The target was a type II toxin-antitoxin system MqsR family toxin from Anaerovibrio.

Target sequence: MPKVMDKYTPTYNLDSFKKSKYGIKQSALFGAAAMGFELKDILQAVDSMLPEHFYKSMTSYQNYQIWQDVYHVPYKGYLIYIKFVQGTITEFDLISFKEK

Starting nanobody (numbered sequentially, not by an antibody scheme): DVQLVESGGGSVQAGGSLRLSCAASGKSLFDYAIGWFRQAPGKEREGVAAGIWLAGLTYYADSVKGRFTVSLDNAENTVYLQMNSLKPEDTALYYCAAQGLDTVYVDDPDKYQYWGQGTQVTVSS

Here is the predicted structure of the unmutated complex.
Amino acid sequence: MPKVMDKYTPTYNLDSFKKSKYGIKQSALFGAAAMGFELKDILQAVDSMLPEHFYKSMTSYQNYQIWQDVYHVPYKGYLIYIKFVQGTITEFDLISFKEK
Amino acid sequence: DVQLVESGGGSVQAGGSLRLSCAASGKSLFDYAIGWFRQAPGKEREGVAAGIWLAGLTYYADSVKGRFTVSLDNAENTVYLQMNSLKPEDTALYYCAAQGLDTVYVDDPDKYQYWGQGTQVTVSS
């Protein structure tokens, strides 16, 4: 059965992402570094994600067929914009990690 | 291609220190994520530490945090693993490995494309 894709409903299962060996794109790496975080902070922030942190699902102008889920995640006194998408090599890629 | 050669392994008493080197030829390690892995007899290979110098990020396994430090000497194109307060359970064959920075997979040896041949560390009680 096809799933309805829209910005108000998560496109991907959050637990599946959290348990996956997701890839981390450069944009997320530099976002974390700009916050003064270590690589472990990315992993711990993802581990702390909850369904109620969901903000929206979205596509990009480059590919309207691929949805990306955005969460606003409290971590170490920050509210972090975390965005992930279905991965091309593995199940998921983390594509944004930055202060909201 | 990046070619990696580890050195600096050896035998040491518990509480001692060693510094491992991972020297590279071909390409600058500054442009790679560099991981240190270890494998003890009868165990699976496990991630120990990693550095992503372009982003200024490091990672340490819980078992070595506070005792091990990874660093890059960009001029010598060499990554170091400083290992302090060594314990017998640190005994293993230690490898350095490199992966590209387009997408980084933390602590996943299958995602590292280039590997050294390893250097043995033995910690006696």

All structures and effects described here came from computational prediction, and none was measured.

## Round 1: I52V

I52V in CDR2 was predicted to leave binding essentially unchanged. Isoleucine had packed against the target's helical residues L29 and L39, while valine, one carbon smaller, only grazed them. Close packing here appeared dispensable, and the starting design remained the parent.

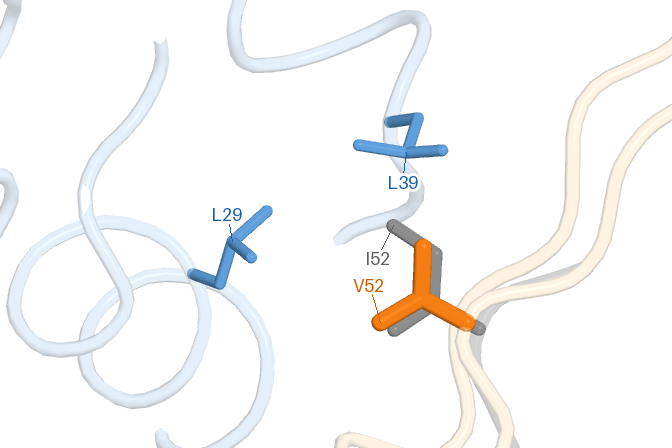
I52V beside target L29 and L39, with the old side chain in gray, the new one in orange and target residues in blue. The close-ups each come from a single predicted structure, whose polar contacts are dashed; the text counts only contacts that most of the models share.

## Round 2: V104I/D108S

The CDR3 pair V104I/D108S was predicted to impair binding and was dropped. Like valine, I104 formed a backbone hydrogen bond with target I24 and packed against target L29. Position 108 stayed at the fringe of target K21 but lost its complementary charge, and binder L57 lost contact with target L39. Either the added bulk or the missing charge could have been responsible.

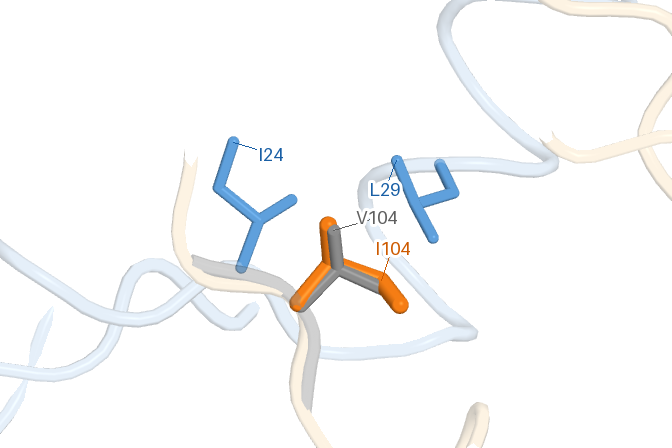
V104I with target I24 and L29.

## Round 3: T103I

With T103I in CDR3, predicted binding stayed about level, and the parent was retained. Threonine had rested against target G23 and hydrogen-bonded to target K25, both in a strand. Isoleucine has no hydroxyl and instead packed against both residues, which may have offset the lost bond.

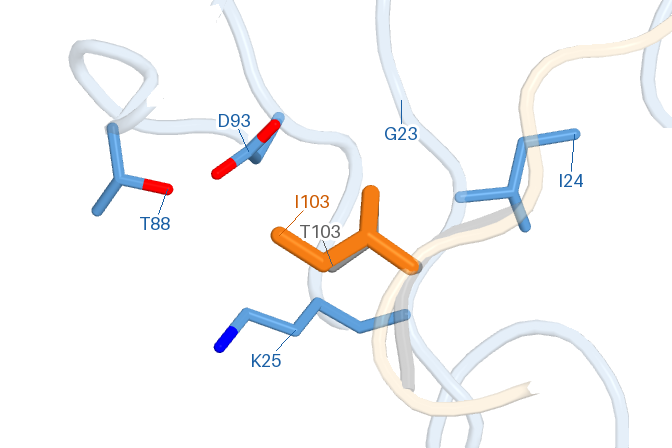
T103I near target G23, I24 and K25.

## Round 4: L57M/L101F

Combining L57M in CDR2 with L101F in CDR3 made no appreciable difference to predicted binding. Methionine kept leucine's contacts with target L29, A33, E38 and L39 and also reached A32 and I42. F101 lost the backbone hydrogen bond to target Q26 but extended its packing from Q26 to L29 and F30.

Binder D102 gained a backbone hydrogen bond with target Q26, and binder D108 settled against target K21. The broader contact brought no net benefit, so neither substitution was carried forward.

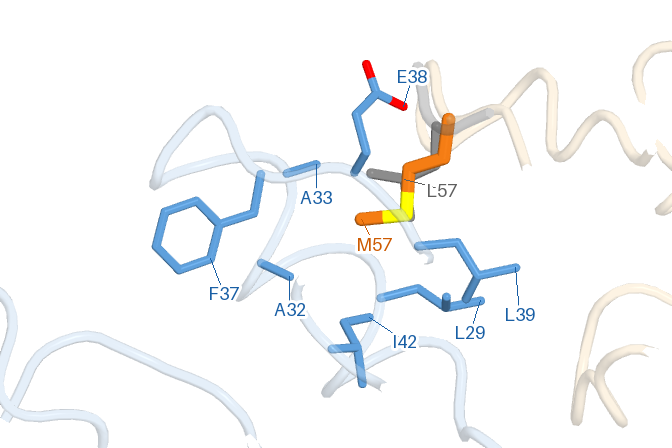
L57M among target L29, A32, A33, E38, L39 and I42.

## Round 5: Y105F

The Y105F variant, altered in CDR3, was predicted to bind worse and was discarded. Tyrosine had lain against target Y22, G23 and T90, whereas the phenylalanine variant could not be placed reliably. Only the hydroxyl differed, suggesting that a polar tip mattered, although the parent's contacts did not show why.

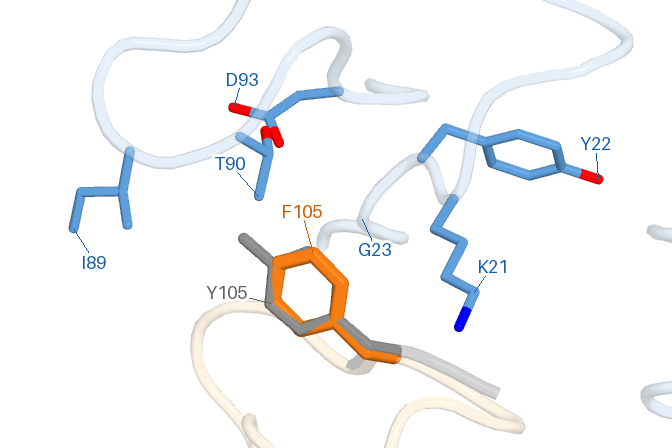
Y105F near target Y22, G23 and T90.

## Round 6: L57I

L57I was predicted to impair binding severely and was not kept. Leucine had fitted among target L29, A33, E38 and L39, but with isoleucine the binding arrangement became uncertain. Isoleucine branches next to the backbone, which may suit this space less well than leucine or methionine, neither of which branches there.

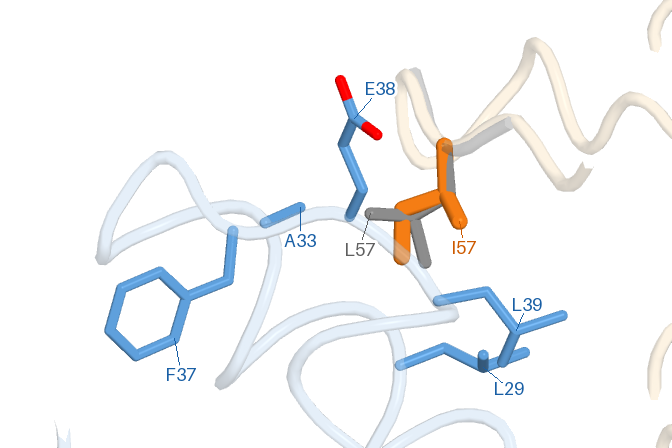
L57I with target L29, A33, E38 and L39.

## Round 7: I52L

Predicted binding worsened with I52L, so the parent stood. Leucine still touched target L29 but no longer L39, while binder D102 gained a backbone hydrogen bond with target Q26. Since valine had loosened the same packing without penalty, the branching near the backbone shared by valine and isoleucine may have mattered more than the lost contact.

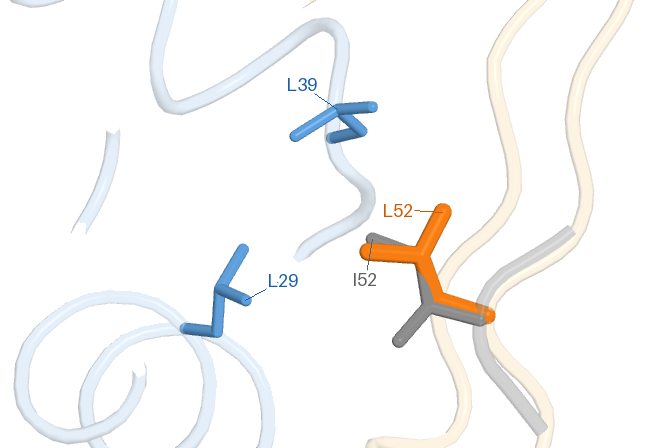
I52L next to target L29 and L39.

## Round 8: V106S

V106S in CDR3 was predicted to bind much worse and was set aside. Valine had packed against the target's helical L39 and L43, and the serine variant yielded no dependable complex. A small polar side chain probably covered these leucines poorly.

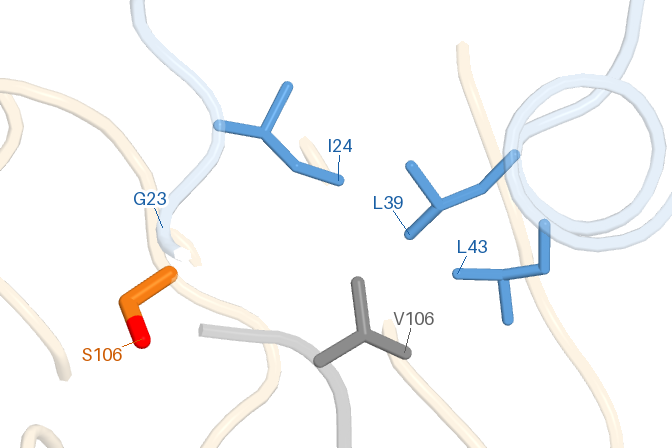
V106S laid onto the parent's pose, near target L39 and L43.

## Round 9: V104N

A large predicted loss of binding followed V104N, and it was dropped. Valine had combined a backbone hydrogen bond to target I24 with packing on target L29, but the variant's position on the target was unresolved. Asparagine could in principle make the same backbone bond, so the likelier problem was a polar amide against a hydrophobic surface.

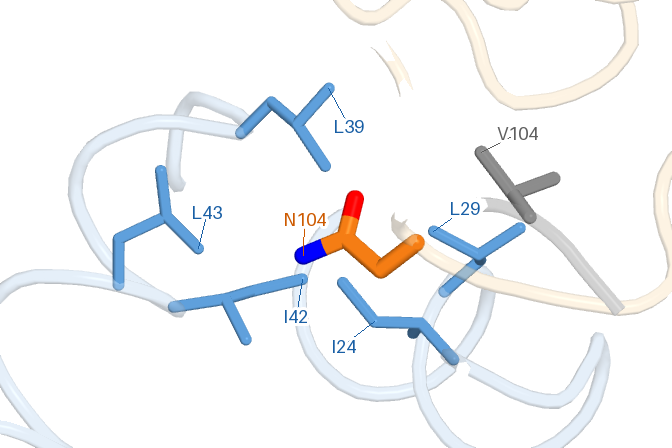
V104N laid onto the parent's pose, with target I24, L29 and L39.

## Round 10: Y105K

Y105K was predicted to impair binding sharply and was not adopted. No trustworthy arrangement emerged to replace tyrosine's contacts with target Y22, G23 and T90. Lysine has a polar tip but no flat surface, so together with the phenylalanine result this suggested that both features were useful.

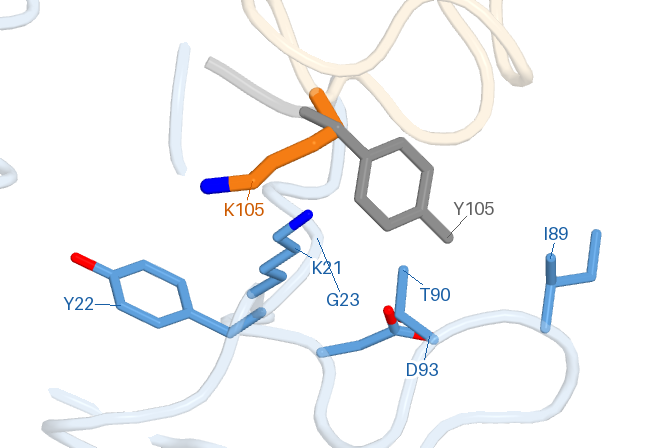
Y105K near target K21, Y22, G23 and T90.

## Round 11: V104D

The V104D variant was predicted to bind far worse, leaving the parent in place. As with asparagine, the complex could not be modelled with confidence. Burying a carboxylate where valine had met target L29, beside the backbone bond to target I24, would probably carry a heavy cost in lost hydration.

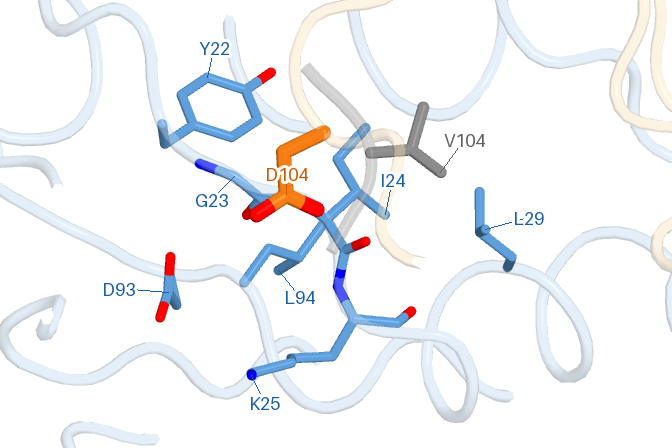
V104D laid onto the parent's pose, near target I24, K25 and L29.

## Round 12: Y105R

Y105R was predicted to improve binding and became the new parent. Arginine gave up tyrosine's contacts with target G23 and T90, packed against target K21 and Y22, and hydrogen-bonded to the backbone of target S20 and Y22. The backbone of binder Y60 also gained a hydrogen bond to target K40. Arginine's guanidinium group is both flat and polar, which may explain why it suited this loop when lysine had not.

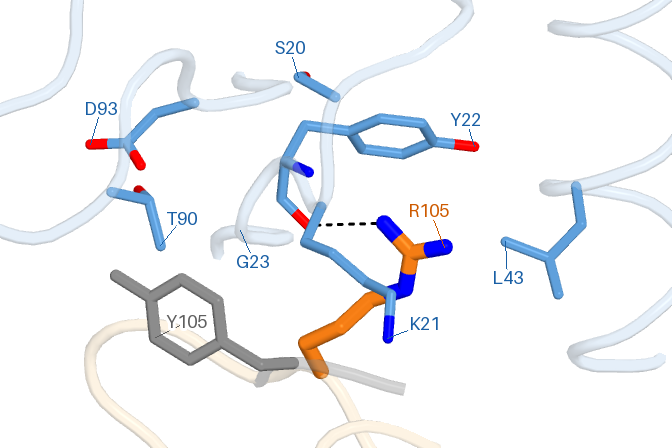
Y105R with target S20, K21, Y22 and G23.

## Round 13: Y59Q

Y59Q in CDR2 was predicted to impair binding greatly and was discarded. Glutamine still touched target L39, as tyrosine had, but target K40 lost both its hydrogen bond with binder Y60 and its salt bridge with the binder's framework residue D62. The aromatic ring may have held this part of the nanobody against the helix.

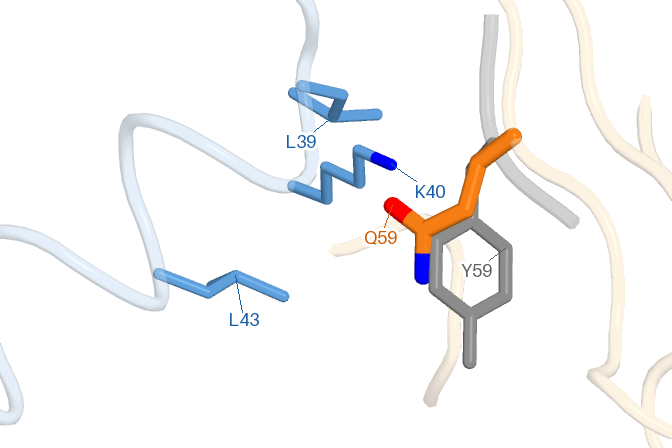
Y59Q beside target L39, K40 and L43.

## Round 14: R105Q

With R105Q, the nanobody was predicted to bind much worse, so arginine stayed. The variant had no reliable placement to compare with arginine's contacts along target S20, K21 and Y22. Glutamine can donate hydrogen bonds, but it may have lacked the reach and broad face of arginine or tyrosine.

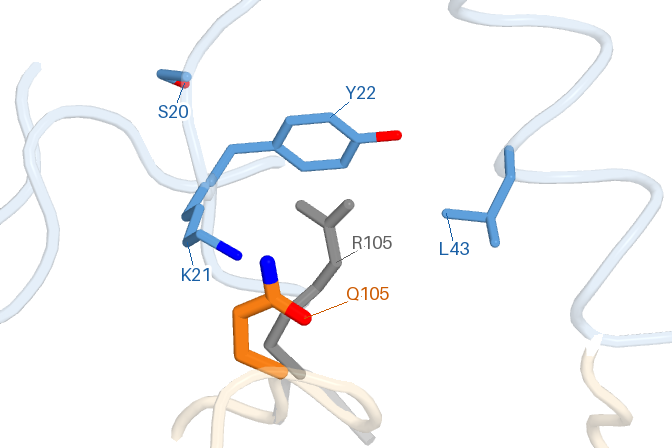
R105Q near target S20, K21 and Y22.

## Round 15: A55V/L57M

The CDR2 pair A55V/L57M was predicted to bind better, and both substitutions joined R105 in the new parent. Alanine had touched target F30, and valine added L29. Methionine again extended leucine's contacts to target A32 and I42. The backbone of binder T58 gained a hydrogen bond to target E38, while binder Y60 lost its bond to target K40.

Fuller coverage of the hydrophobic helical surface plausibly explained the gain. Neither substitution could be credited separately, since L57M had previously appeared only alongside L101F.

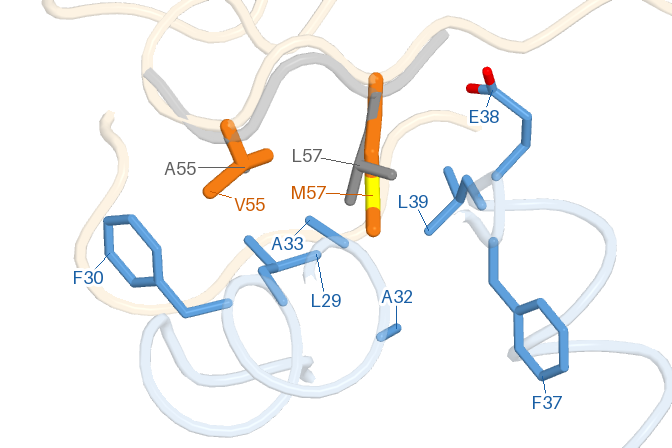
A55V/L57M against target L29, F30, A32, A33 and L39.

## Round 16: T103D

T103D was predicted to impair binding heavily and was not kept. Threonine had contacted target G23 and K25, whereas the aspartate variant gave no credible complex. Although aspartate might have paired with K25, binder D102 already supplied a negative charge next door and target D93 lay nearby. Repulsion was therefore a possible cause, consistent with the tolerance of uncharged isoleucine.

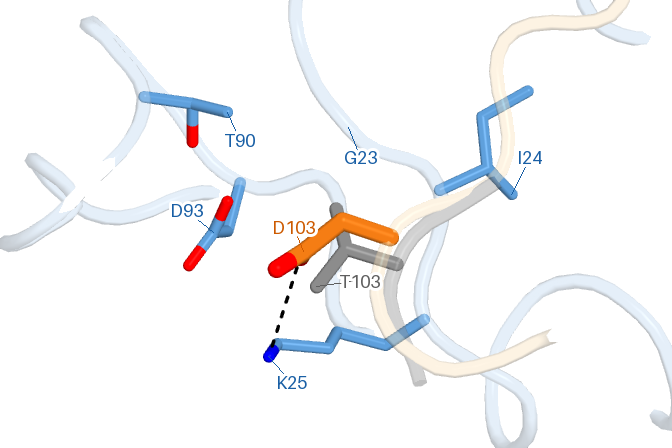
T103D near target G23, K25 and D93.

## Round 17: L54W/T103M

Together, L54W in CDR2 and T103M were predicted to bind far worse, and both were dropped. Tryptophan kept leucine's contact with target F30 and added Q26. Methionine lost threonine's hydrogen bond to target K25 but packed against G23, K25 and D93. Binder V55 lost contact with target L29. The larger side chains may have disturbed the fit, though the contacts did not reveal which was responsible.

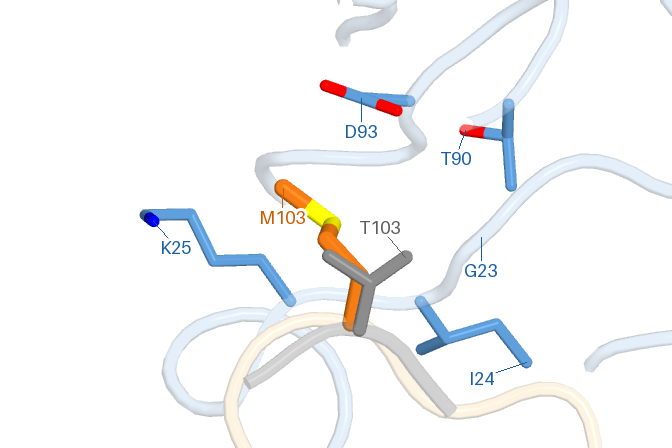
T103M with target G23, K25 and D93.

## Round 18: R105Y

R105Y, restoring the original tyrosine, was predicted to improve binding and was kept. In this parent, arginine had still hydrogen-bonded to the backbone of target Y22, but its positive charge sat close to target K21. Tyrosine removed that pairing and packed against target Y22 and G23. Binder Y59 regained contact with target L43 and binder D102 gained a backbone bond with target Q26, while binder K111 lost contact with target T90.

The reversal from round 12 suggested that the preference at 105 depended on A55V/L57M, perhaps through a small shift in how the nanobody sat.

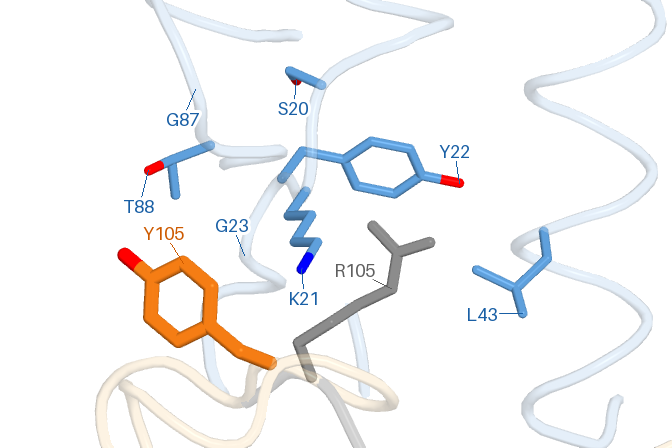
R105Y with target K21, Y22 and G23.

## What the predictions favor

The best design came from round 18 and differed from the start only by A55V/L57M. Its interface was modelled with confidence, and it was predicted to bind far better than the starting nanobody.

Final sequence: DVQLVESGGGSVQAGGSLRLSCAASGKSLFDYAIGWFRQAPGKEREGVAAGIWLVGMTYYADSVKGRFTVSLDNAENTVYLQMNSLKPEDTALYYCAAQGLDTVYVDDPDKYQYWGQGTQVTVSS

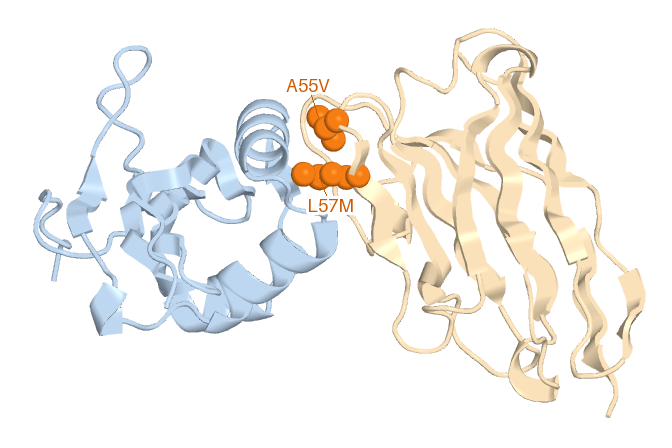
The final complex, with the target in pale blue, the binder in pale orange and the side chains that differ from the start as orange spheres.

The predictions favored hydrophobic coverage of the target's helical surface around L29, F30, A33, L39 and L43. In CDR2, that meant isoleucine or valine at 52, valine at 55 together with methionine at 57, and tyrosine at 59. Leucine at 54 covered target F30 throughout the successive parents.

In CDR3, they favored valine at 104 and 106, with the backbone of 104 bonded to target I24 and binder D102 forming a salt bridge to target K25. Position 103 accepted uncharged threonine or isoleucine. Position 105, facing target Y22, appeared to need a large, flat side chain with a polar tip, with tyrosine preferred to arginine in the final setting.

The substitutions to avoid, by prediction, were polar residues at 104 or 106, aspartate at 103, glutamine at 59, and phenylalanine, lysine or glutamine at 105. The pairs V104I/D108S and L54W/T103M were also disfavored. Shape mattered alongside hydrophobicity, since swapping leucine and isoleucine at either 52 or 57 was predicted to impair binding.